# Shaping a minibinder against ribosomal protein bL9

The target was bL9, a protein of the large ribosomal subunit, from bacteria of the phylum Chloroflexota.

Target sequence: MKILLLQNVKGLGKAGDVREVADGYARNYLIPRGMAVPATPSNLRKAEHQKRIEEEKMKRLAEDAQALAEAISNLTLTFRVKAGEKDKLFGSITNADIALALERELGRPFNKHKIELEEPIKQLGMYNVPIKLMPGLVSEVRVVVEREG

Its binding site had two main parts. Along a helix running through Glu54 to Asn74, the nonpolar Met58, Leu61, Ala62 and Ala65 lay among charged residues such as Lys57, Asp64 and Glu70. Beside it, Lys132 to Glu140 formed two stretches of strand joined by a turn at Pro135 and Gly136.

The starting binder had 68 residues and three helices: NFLIAAFMAIIAPVLDRQLARASGRAARRRVRANRREFDESMAELAREPDGGQQFFRMVEHLRFGHHQ

Folding the sequences together gives this model.
């Protein structure tokens, strides 16, 4: 009996695979548990439709990730702060401060732990601060720290 | 996994532009290391039985930002 897998089944295949199995195995185990359906033309068309929906969702997510990475790389965050001698800040600029500035500019929250700032910024100047969006996908935001008026 | 490969193909130009814009040896080294980590992470997810679901959740967190 040909069946369409609805989920991964160890030793048989993955979701979306068509497999030939013993009729009893299909009728008495796989199908009743919702693990497979008969590989009818109707069921195959439904599976193709679901696969297309997932592909379009993934394409949208990838395009959104690309747009976010580009937006961050083109962004400059300006902090105007009080500083003392030798351009040293009286306080510091932390990853939390950068996360809030990113949120303001991009209209969405950022997890401060994704901001790879080894130590708080304690001097005036320009910095390229890495933003880790996912493993290996790192954008850099330009941070400009200026003396307040 | 086909979905992971498609994601990598869309992201690869971003990583290539980062390398092209990197100024100096240290910056290029960082970008190349990031690219290697990305490729390795995607390859690992592609080998895992549930890697597609793990990947989907990871990418969705980029879009929605709900956990802050």
């Amino acid at each position: 009996m040909k069946i369409l897998l609805l989920q991964n089944v160890k030793g048989l295949g993955k979701a979306g695979d068509v497999r030939e199995v013993a009729d009893g195995y299909a009728r008495n185990y796989l199908i009743p548990r919702g693990m497979a359906v008969p590989a009818t033309p109707s069921n195959l068309r439904k599976a193709e439709h679901q696969k297309r929906i997932e592909e379009e969702k993934m394409k949208r997510l990838a395009e959104d990730a690309q747009a976010l990475a580009e937006a961050i790389s083109n962004l400059t965050l300006t902090f105007r702060v009080k500083a003392g001698e030798k351009d040293k800040l009286f306080g510091s600029i932390t990853n939390a401060d950068i996360a809030l500035a990113l949120e303001r500019e991009l209209g969405r929250p950022f997890n401060k732990h994704k901001i790879e700032l080894e130590e708080p910024i304690k001097q005036l100047g320009m910095y390229n601060v890495p933003i880790k969006l996912m493993p290996g996908l790192v954008s850099e935001v330009r941070v400009v720290v200026e003396r307040e008026g | 996994n086909f979905l992971i490969a498609a994601f990598m193909a869309i992201i690869a130009p971003v990583l290539d532009r980062q390398l092209a814009r990197a100024s100096g040896r240290a910056a290029r080294r960082r970008v190349r290391a990031n690219r290697r980590e990305f490729d390795e992470s995607m390859a690992e997810l592609a080998r895992e039985p549930d890697g597609g679901q793990q990947f989907f959740r990871m990418v969705e967190h980029l879009r929605f930002g709900h956990h802050q």

Each mutant was made from the incumbent, the best design up to that point, and compared with it. All structures and binding outcomes described here were predicted by computer, not measured.

## Phe55Ile

Phe55Ile, in the binder's third helix, was predicted to destabilize the complex. The phenylalanine had rested against target Met58, and with isoleucine the model could not place the binder reliably. Isoleucine branches close to the backbone, which may have fitted this helical position poorly. The starting design remained the incumbent.

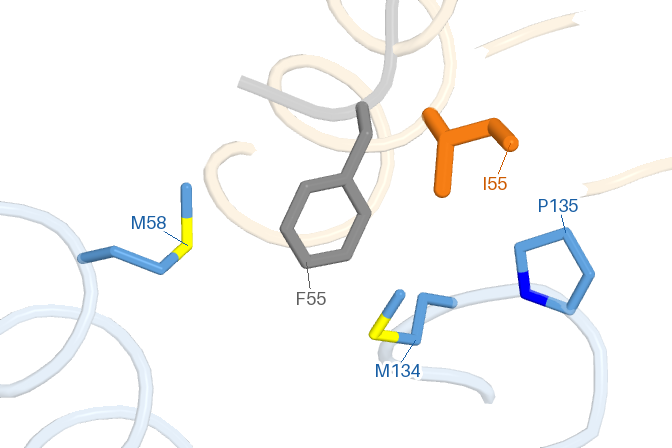
Phe55Ile laid onto the earlier pose, with the old side chain in gray, the new one in orange and target Met58, Met134 and Pro135 in blue. Only one of the repeated predictions is pictured each time, with dashes for its possible hydrogen bonds; the text goes by what most predictions agree on, which may be fewer bonds.

## Phe2Asn

Phe2Asn, in the binder's opening loop, was predicted to be tolerated. The ring had leaned on target Glu55, whereas the smaller, polar asparagine only grazed target Lys51. That peripheral packing apparently mattered little, and the change was not kept.

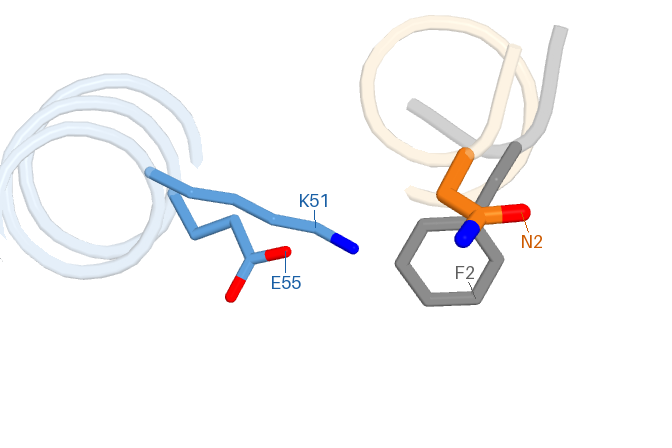
Phe2Asn beside target Lys51 and Glu55.

## Leu15Phe

Leu15Phe, in the first helix, gave a far better predicted binder. Leucine had scarcely reached target Gly136 and Leu137, while phenylalanine packed against both. Glycine has no side chain and leaves its backbone accessible, so a broad, flat ring probably covered this surface better.

Elsewhere, binder Ile10 gained contact with target Glu63 and binder Val14 with target Ala69. Binder Arg30 lost its salt bridge to target Glu140, and binder Phe56 left target Lys57. This mutant became the incumbent.

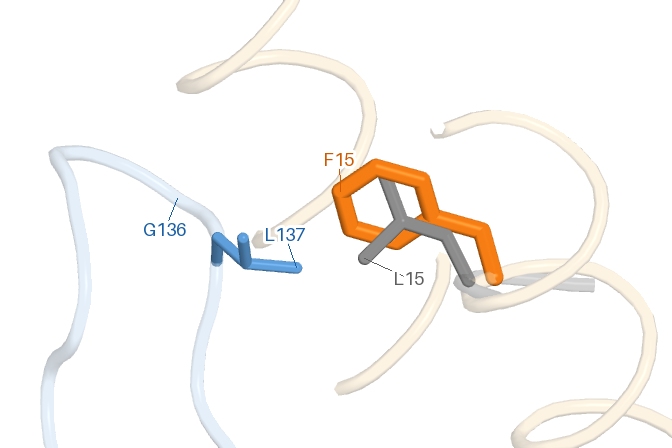
Leu15Phe with target Gly136 and Leu137.

## Arg63Leu

The predicted effect of Arg63Leu, in the third helix, was neutral. Arginine had touched target Leu61, formed a salt bridge with target Asp64 and made a backbone hydrogen bond to target Arg108. Leucine instead packed against the target's Leu61, Asp64 and Ala65, while binder Ile10 gained a backbone hydrogen bond to target Gln66. The new contacts may have offset the lost ones, and the incumbent stayed.

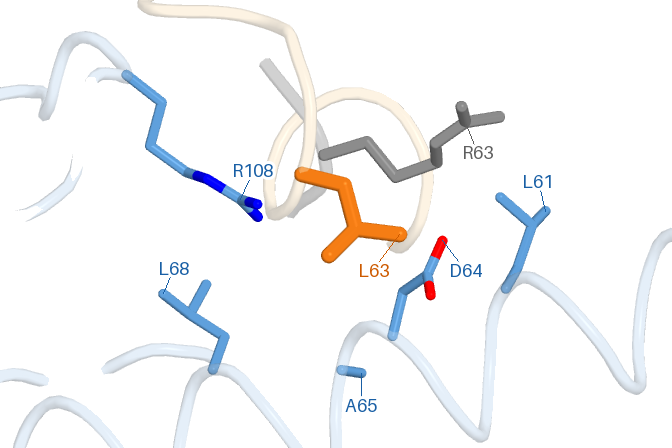
Arg63Leu among target Leu61, Asp64, Ala65, Leu68 and Arg108.

## Ala6Tyr + Gln18Tyr + Glu37Leu

Ala6Tyr + Gln18Tyr + Glu37Leu was predicted to be strongly damaging. In the binder's first helix, Tyr6 reached target Lys59 and Glu63, where alanine had only brushed target Met58. Binder Gln18 had hydrogen-bonded to the backbone of target Val138, but its replacement bonded to target Ser139 and the backbone of target Ala69. In the second helix, Leu37 gave up most of the glutamate's packing on target Pro135 and Gly136.

The whole binder shifted, separating its Phe7 from target Met58 and its Ile11 from target Ala65. The new contacts may have come at the cost of a better overall fit, though no single change could be blamed. None was kept.

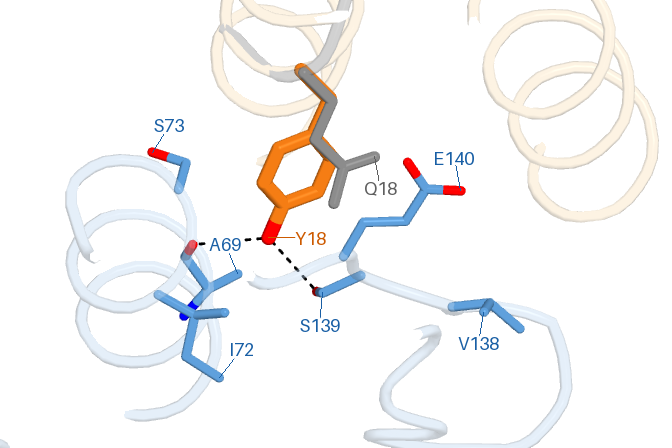
Gln18Tyr, with the old binder laid onto the new pose, near target Ala69, Ser73, Val138 and Ser139.

## Phe64Leu

Phe64Leu, late in the third helix, left predicted binding about the same. Phenylalanine had skimmed target Arg108 and Pro109, and leucine skimmed only the arginine. There seemed to be little contact to lose, and the incumbent was retained.

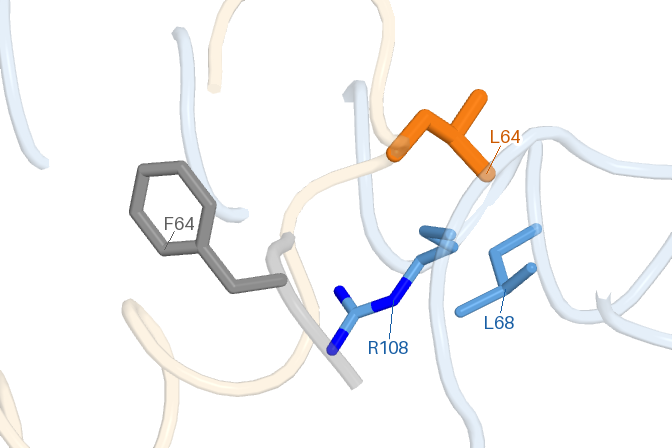
Phe64Leu near target Leu68 and Arg108, with the old binder laid onto the new pose.

## Phe15Gln + Asn34Met + Glu60Gln

With Phe15Gln + Asn34Met + Glu60Gln, one change in each helix, the design was far less likely to bind, by the model. In the incumbent, Phe15 had covered target Gly136 and Leu137, Asn34 had lain against target Gly136 and Val138, and Glu60 had paired with target Lys57. The mutant had no dependable bound arrangement and was set aside. Losing the ring was a plausible cause, given the leucine comparison, but the other changes could also have contributed.

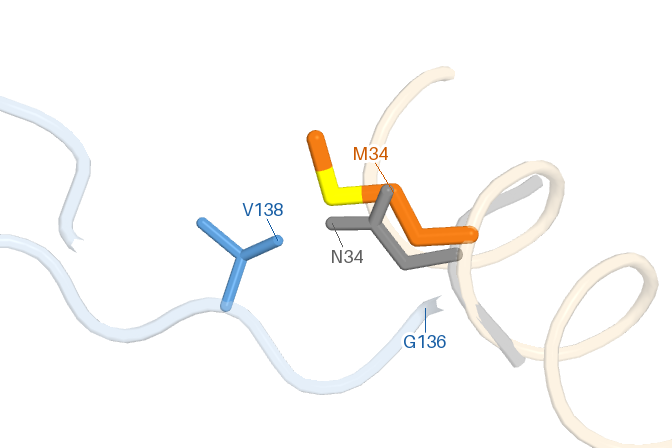
Asn34Met superimposed on the earlier pose, beside target Gly136 and Val138.

## Ile10Leu

Ile10Leu, in the first helix, was predicted to be tolerated. Isoleucine had packed against target Lys59, Ala62 and Glu63. Leucine kept the first two and made a backbone hydrogen bond to target Gln66. Either branching pattern appeared to fit, and the incumbent stayed.

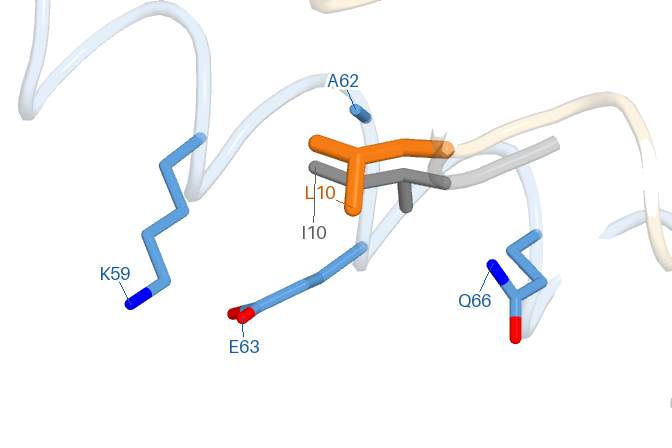
Ile10Leu with target Lys59, Ala62, Glu63 and Gln66.

## Asn1Thr + Ile10Val + Arg35Asp

Asn1Thr + Ile10Val + Arg35Asp made a much poorer predicted binder. Binder Ile10 had sat against the target helix, while the terminal Asn1 and the second helix's Arg35 had only grazed target Lys14 and Gly136, respectively. The model found no convincing placement for the mutant, which was dropped. Reversing the charge at position 35 might have disturbed the binder, but the contacts did not explain so large a loss.

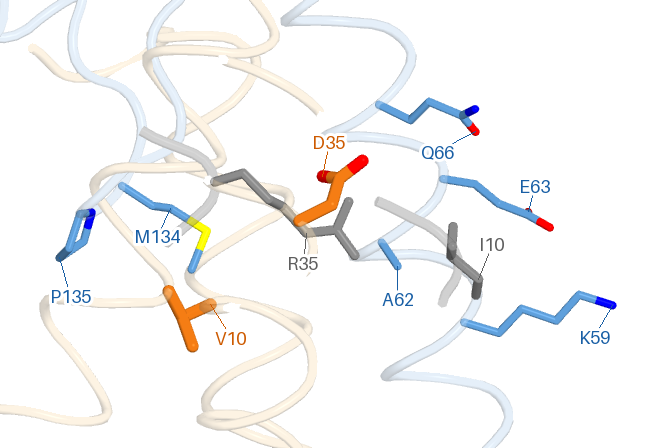
Ile10Val and Arg35Asp laid onto the earlier pose, with target Lys59, Ala62, Glu63, Gln66, Met134 and Pro135.

## Arg63His

Arg63His was predicted neither to stabilize nor to destabilize the complex. Histidine gave up the arginine's packing on target Leu61 and its salt bridge to target Asp64, only brushing target Arg108 and Pro109. Backbone hydrogen bonds from binder positions 62 and 63 to target Arg108 also disappeared. These links therefore looked dispensable, although the change was not adopted.

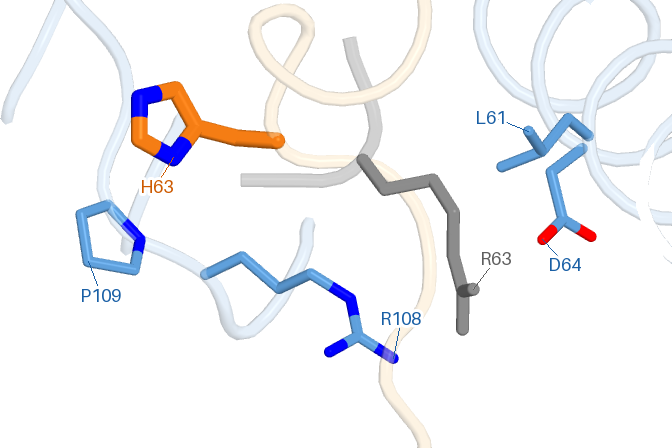
Arg63His near target Leu61, Asp64, Arg108 and Pro109.

## Ile10Val

On its own, Ile10Val had a neutral predicted effect. The shorter side chain lost target Lys59 but still met target Ala62 and Glu63. This suggested that the earlier loss with Asn1Thr + Ile10Val + Arg35Asp came from the other changes or from the combination. The incumbent kept its isoleucine.

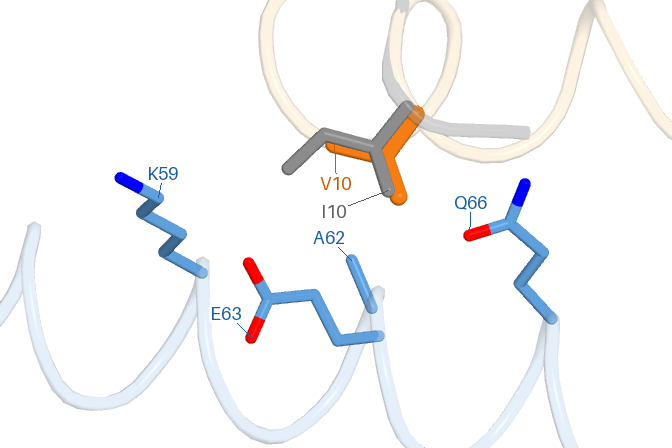
Ile10Val beside target Lys59, Ala62, Glu63 and Gln66.

## Ile10Ser

Ile10Ser left the design about as likely to bind, by the model. Small, polar serine replaced the isoleucine's packing with a backbone hydrogen bond to target Gln66. Other contacts rearranged: binder Met42 reached target Met134 and binder Leu62 reached target Ala65, while binder Phe56 left target Leu61. Position 10 did not seem to require a hydrophobic side chain. The incumbent was unchanged.

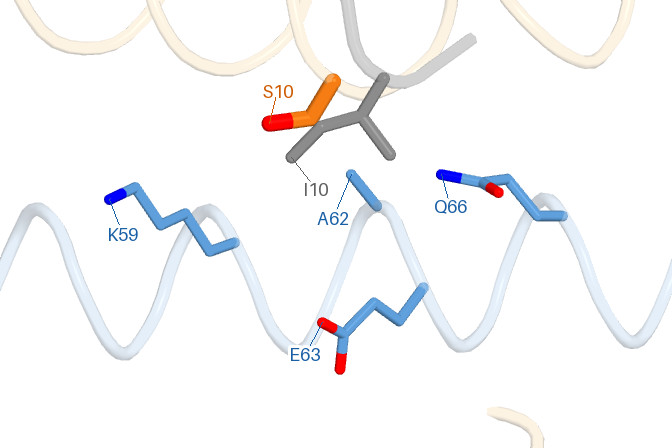
Ile10Ser with target Lys59, Ala62, Glu63 and Gln66.

## Phe7Leu + Arg30Gly + Phe56Val

The predicted effect of Phe7Leu + Arg30Gly + Phe56Val was strongly negative. From the first and third helices, binder Phe7 had covered target Met58, Ala62 and Met134, and binder Phe56 had covered target Met58 and Leu61. Binder Arg30 had only just reached target Glu140.

The mutant could not be positioned with confidence and was discarded. Shrinking both rings may have left the nonpolar patch underfilled, and glycine may have loosened the second helix, but these effects were not separated.

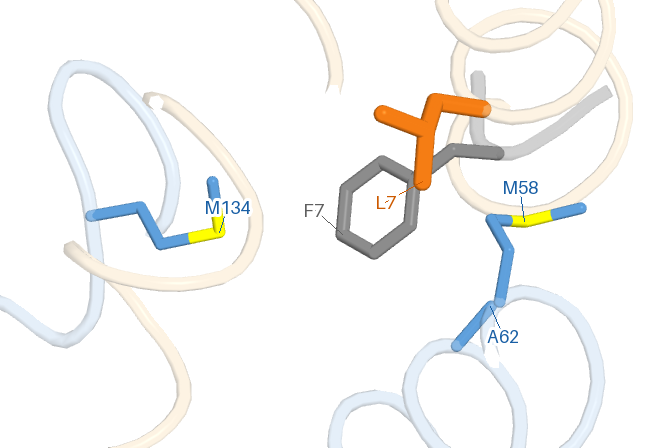
Phe7Leu overlaid on the earlier pose, with target Met58, Ala62 and Met134.

## Arg17Asn + Met42Ile + His61Tyr

Arg17Asn + Met42Ile + His61Tyr was predicted to destabilize the complex greatly. In the binder's first helix, Asn17 reduced a salt bridge with target Glu70 to a hydrogen bond. In the second, Ile42 lost the methionine's faint contact with target Met134. In the third, Tyr61 packed against target Lys114, which histidine had merely brushed. The lost charge pair, or isoleucine's fit within the binder, may have outweighed that gain. The incumbent stayed.

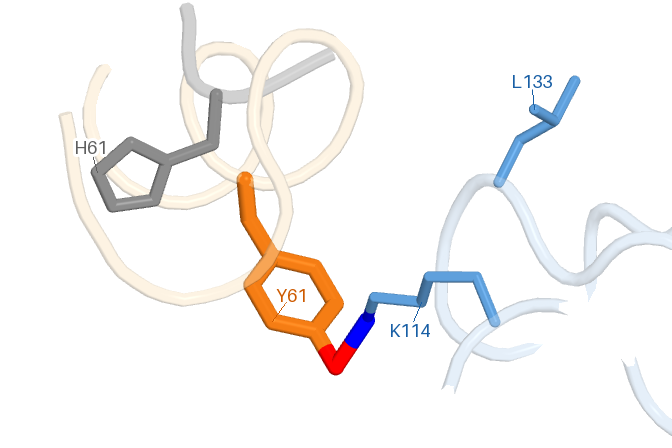
His61Tyr beside target Lys114 and Leu133.

## Asn34Val + Pro49Asp + Phe64Glu

Asn34Val + Pro49Asp + Phe64Glu produced a far poorer predicted binder. Binder Asn34 had rested on target Gly136 and Val138, binder Phe64 had lain at the rim, and Pro49, in a binder loop, had made no lasting target contact. No trustworthy bound structure emerged, and the mutant was not kept. Valine might have suited the second helix poorly, or losing proline might have reshaped the loop, but the cause remained unresolved.

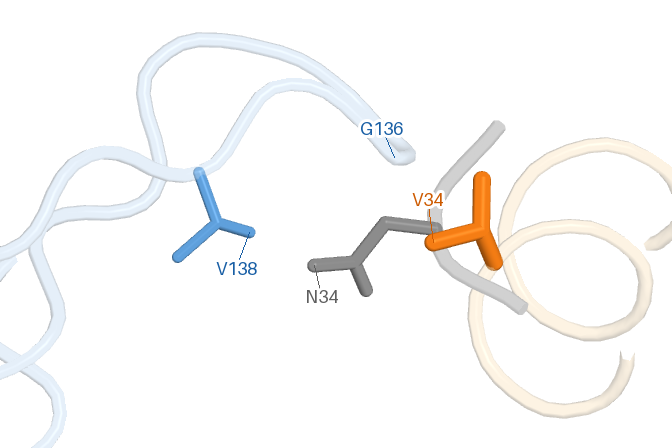
Asn34Val laid onto the earlier pose, next to target Gly136 and Val138.

## Arg17Lys

Arg17Lys, in the first helix, was predicted to be tolerated. Lysine preserved both the packing and the salt bridge with target Glu70, suggesting that either long, positive side chain could serve. The incumbent retained arginine.

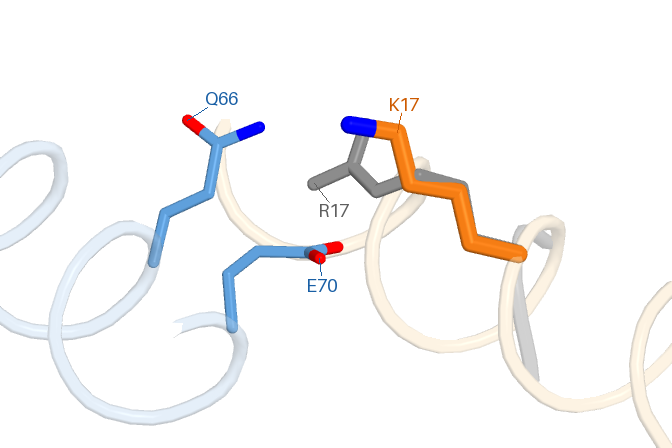
Arg17Lys with target Gln66 and Glu70.

## His67Tyr

His67Tyr, in the binder's tail, was predicted to be severely damaging. Histidine had made no persistent contact with the target, yet with tyrosine the model could not settle on a binding position. The contacts offered no explanation, and the change was dropped.

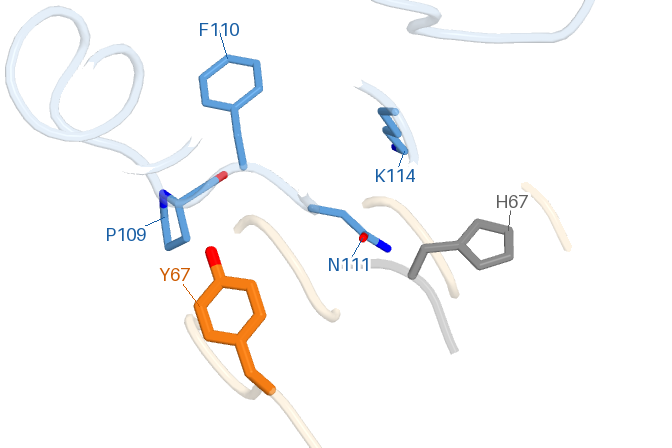
His67Tyr superimposed on the earlier pose, near target Pro109, Phe110, Asn111 and Lys114.

## Phe55Leu

Phe55Leu, in the third helix, was predicted to stabilize the complex. Leucine packed against target Met58, as phenylalanine had. Binder Phe56 gained contact with target Lys57, while binder Leu62 lost target Met134.

These small differences did not clearly account for the gain. Leucine is less bulky than phenylalanine and suits helices better than isoleucine, so shape may have decided the matter, although isoleucine was tried on an earlier incumbent. This mutant, carrying Leu15Phe + Phe55Leu, became the incumbent.

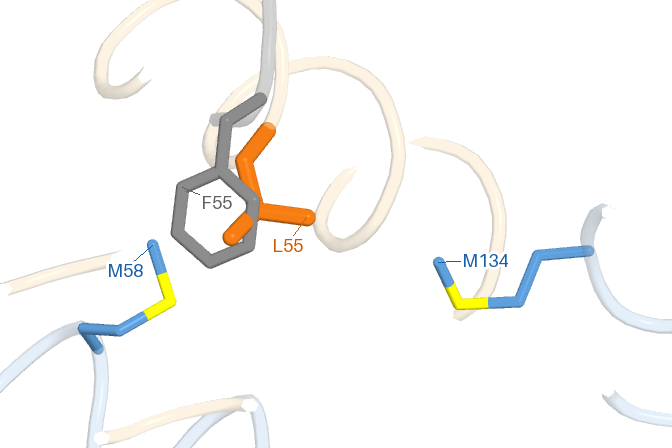
Phe55Leu beside target Met58 and Met134.

## Ala6Ile + Phe56Leu + Arg63Leu

Ala6Ile + Phe56Leu + Arg63Leu was predicted to be advantageous. In the binder's first helix, Ile6 reached target Glu55, Met58 and Lys59, where alanine had made no steady contact. In the third, Leu56 kept target Lys57 and Met58 but gave up the ring's contacts with target Glu54 and Leu61. Binder Leu63 still lay against target Leu61 and Asp64, without the arginine's polar links.

Binder Gln53 also gained a hydrogen bond to target Glu54, and the binder's Val59 and Leu62 replaced its own Met58 against target Met134. The added packing at position 6 was a plausible contributor, and Arg63Leu alone had earlier been neutral, but the gain could only be assigned to the set. All three changes were kept.

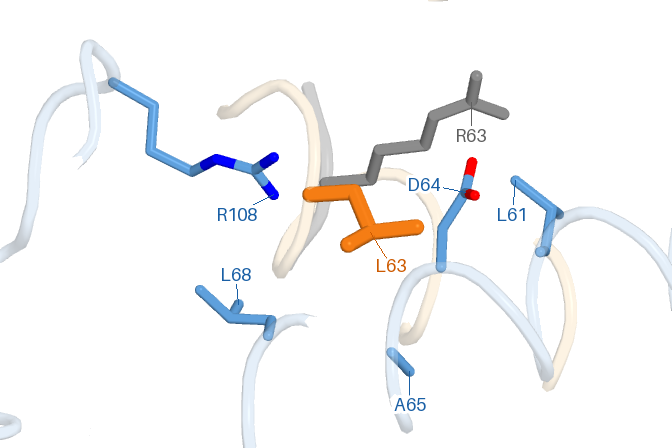
Arg63Leu with target Leu61, Asp64, Ala65, Leu68 and Arg108.

## Ala6Ile + Leu15Phe + Phe55Leu + Phe56Leu + Arg63Leu

The best design of the series carried these five changes. It was a far better predicted binder than the starting design, and its interface was modelled with confidence.

Final sequence: NFLIAIFMAIIAPVFDRQLARASGRAARRRVRANRREFDESMAELAREPDGGQQLLRMVEHLLFGHHQ

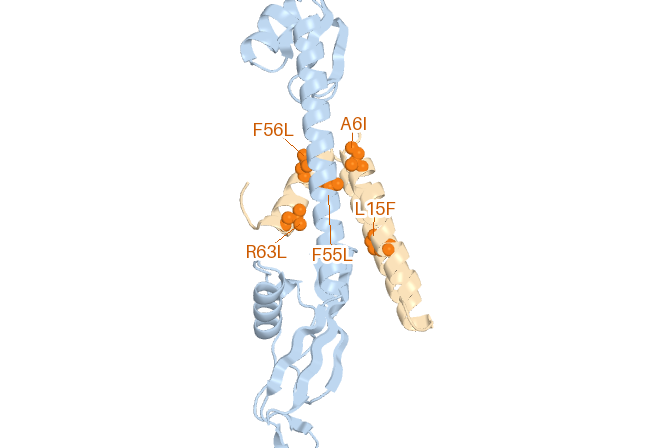
The final complex, with the target in pale blue, the binder in pale orange and side chains that differ from the start as orange spheres.

## What this target wanted from a binder

The predictions favored nonpolar coverage of the target helix around Met58, Leu61 and Ala62, together with nearby target Met134. Binder Leu3, Ile6 and Phe7 supplied it from the first helix, and Leu55, Leu56, Val59, Leu62 and Leu63 from the third. The clearest individual preferences were an aromatic ring at binder position 15, over target Gly136 and Leu137, and leucine at binder position 55.

Polar contacts bordered this core in the favored design. Binder Arg17 and Arg21 paired with target Glu70, with lysine serving equally well at position 17, and binder Gln18 hydrogen-bonded to the backbone of target Val138. Binder Arg30, Glu37 and Glu60 met opposite charges at target Glu140, Lys132 and Lys57, respectively, though their separate contributions were not tested. Binder positions 2, 10, 63 and 64 accepted every single change tried there.

The predictions argued against isoleucine at binder position 55 and tyrosine at 67. They also disfavored combinations that removed the binder's rings at 7 or 15, its positive charges at 17 or 35 or its asparagine at 34, or that placed tyrosines at 6 and 18. Those warnings applied to the combinations as tested, since none of these changes was tried alone.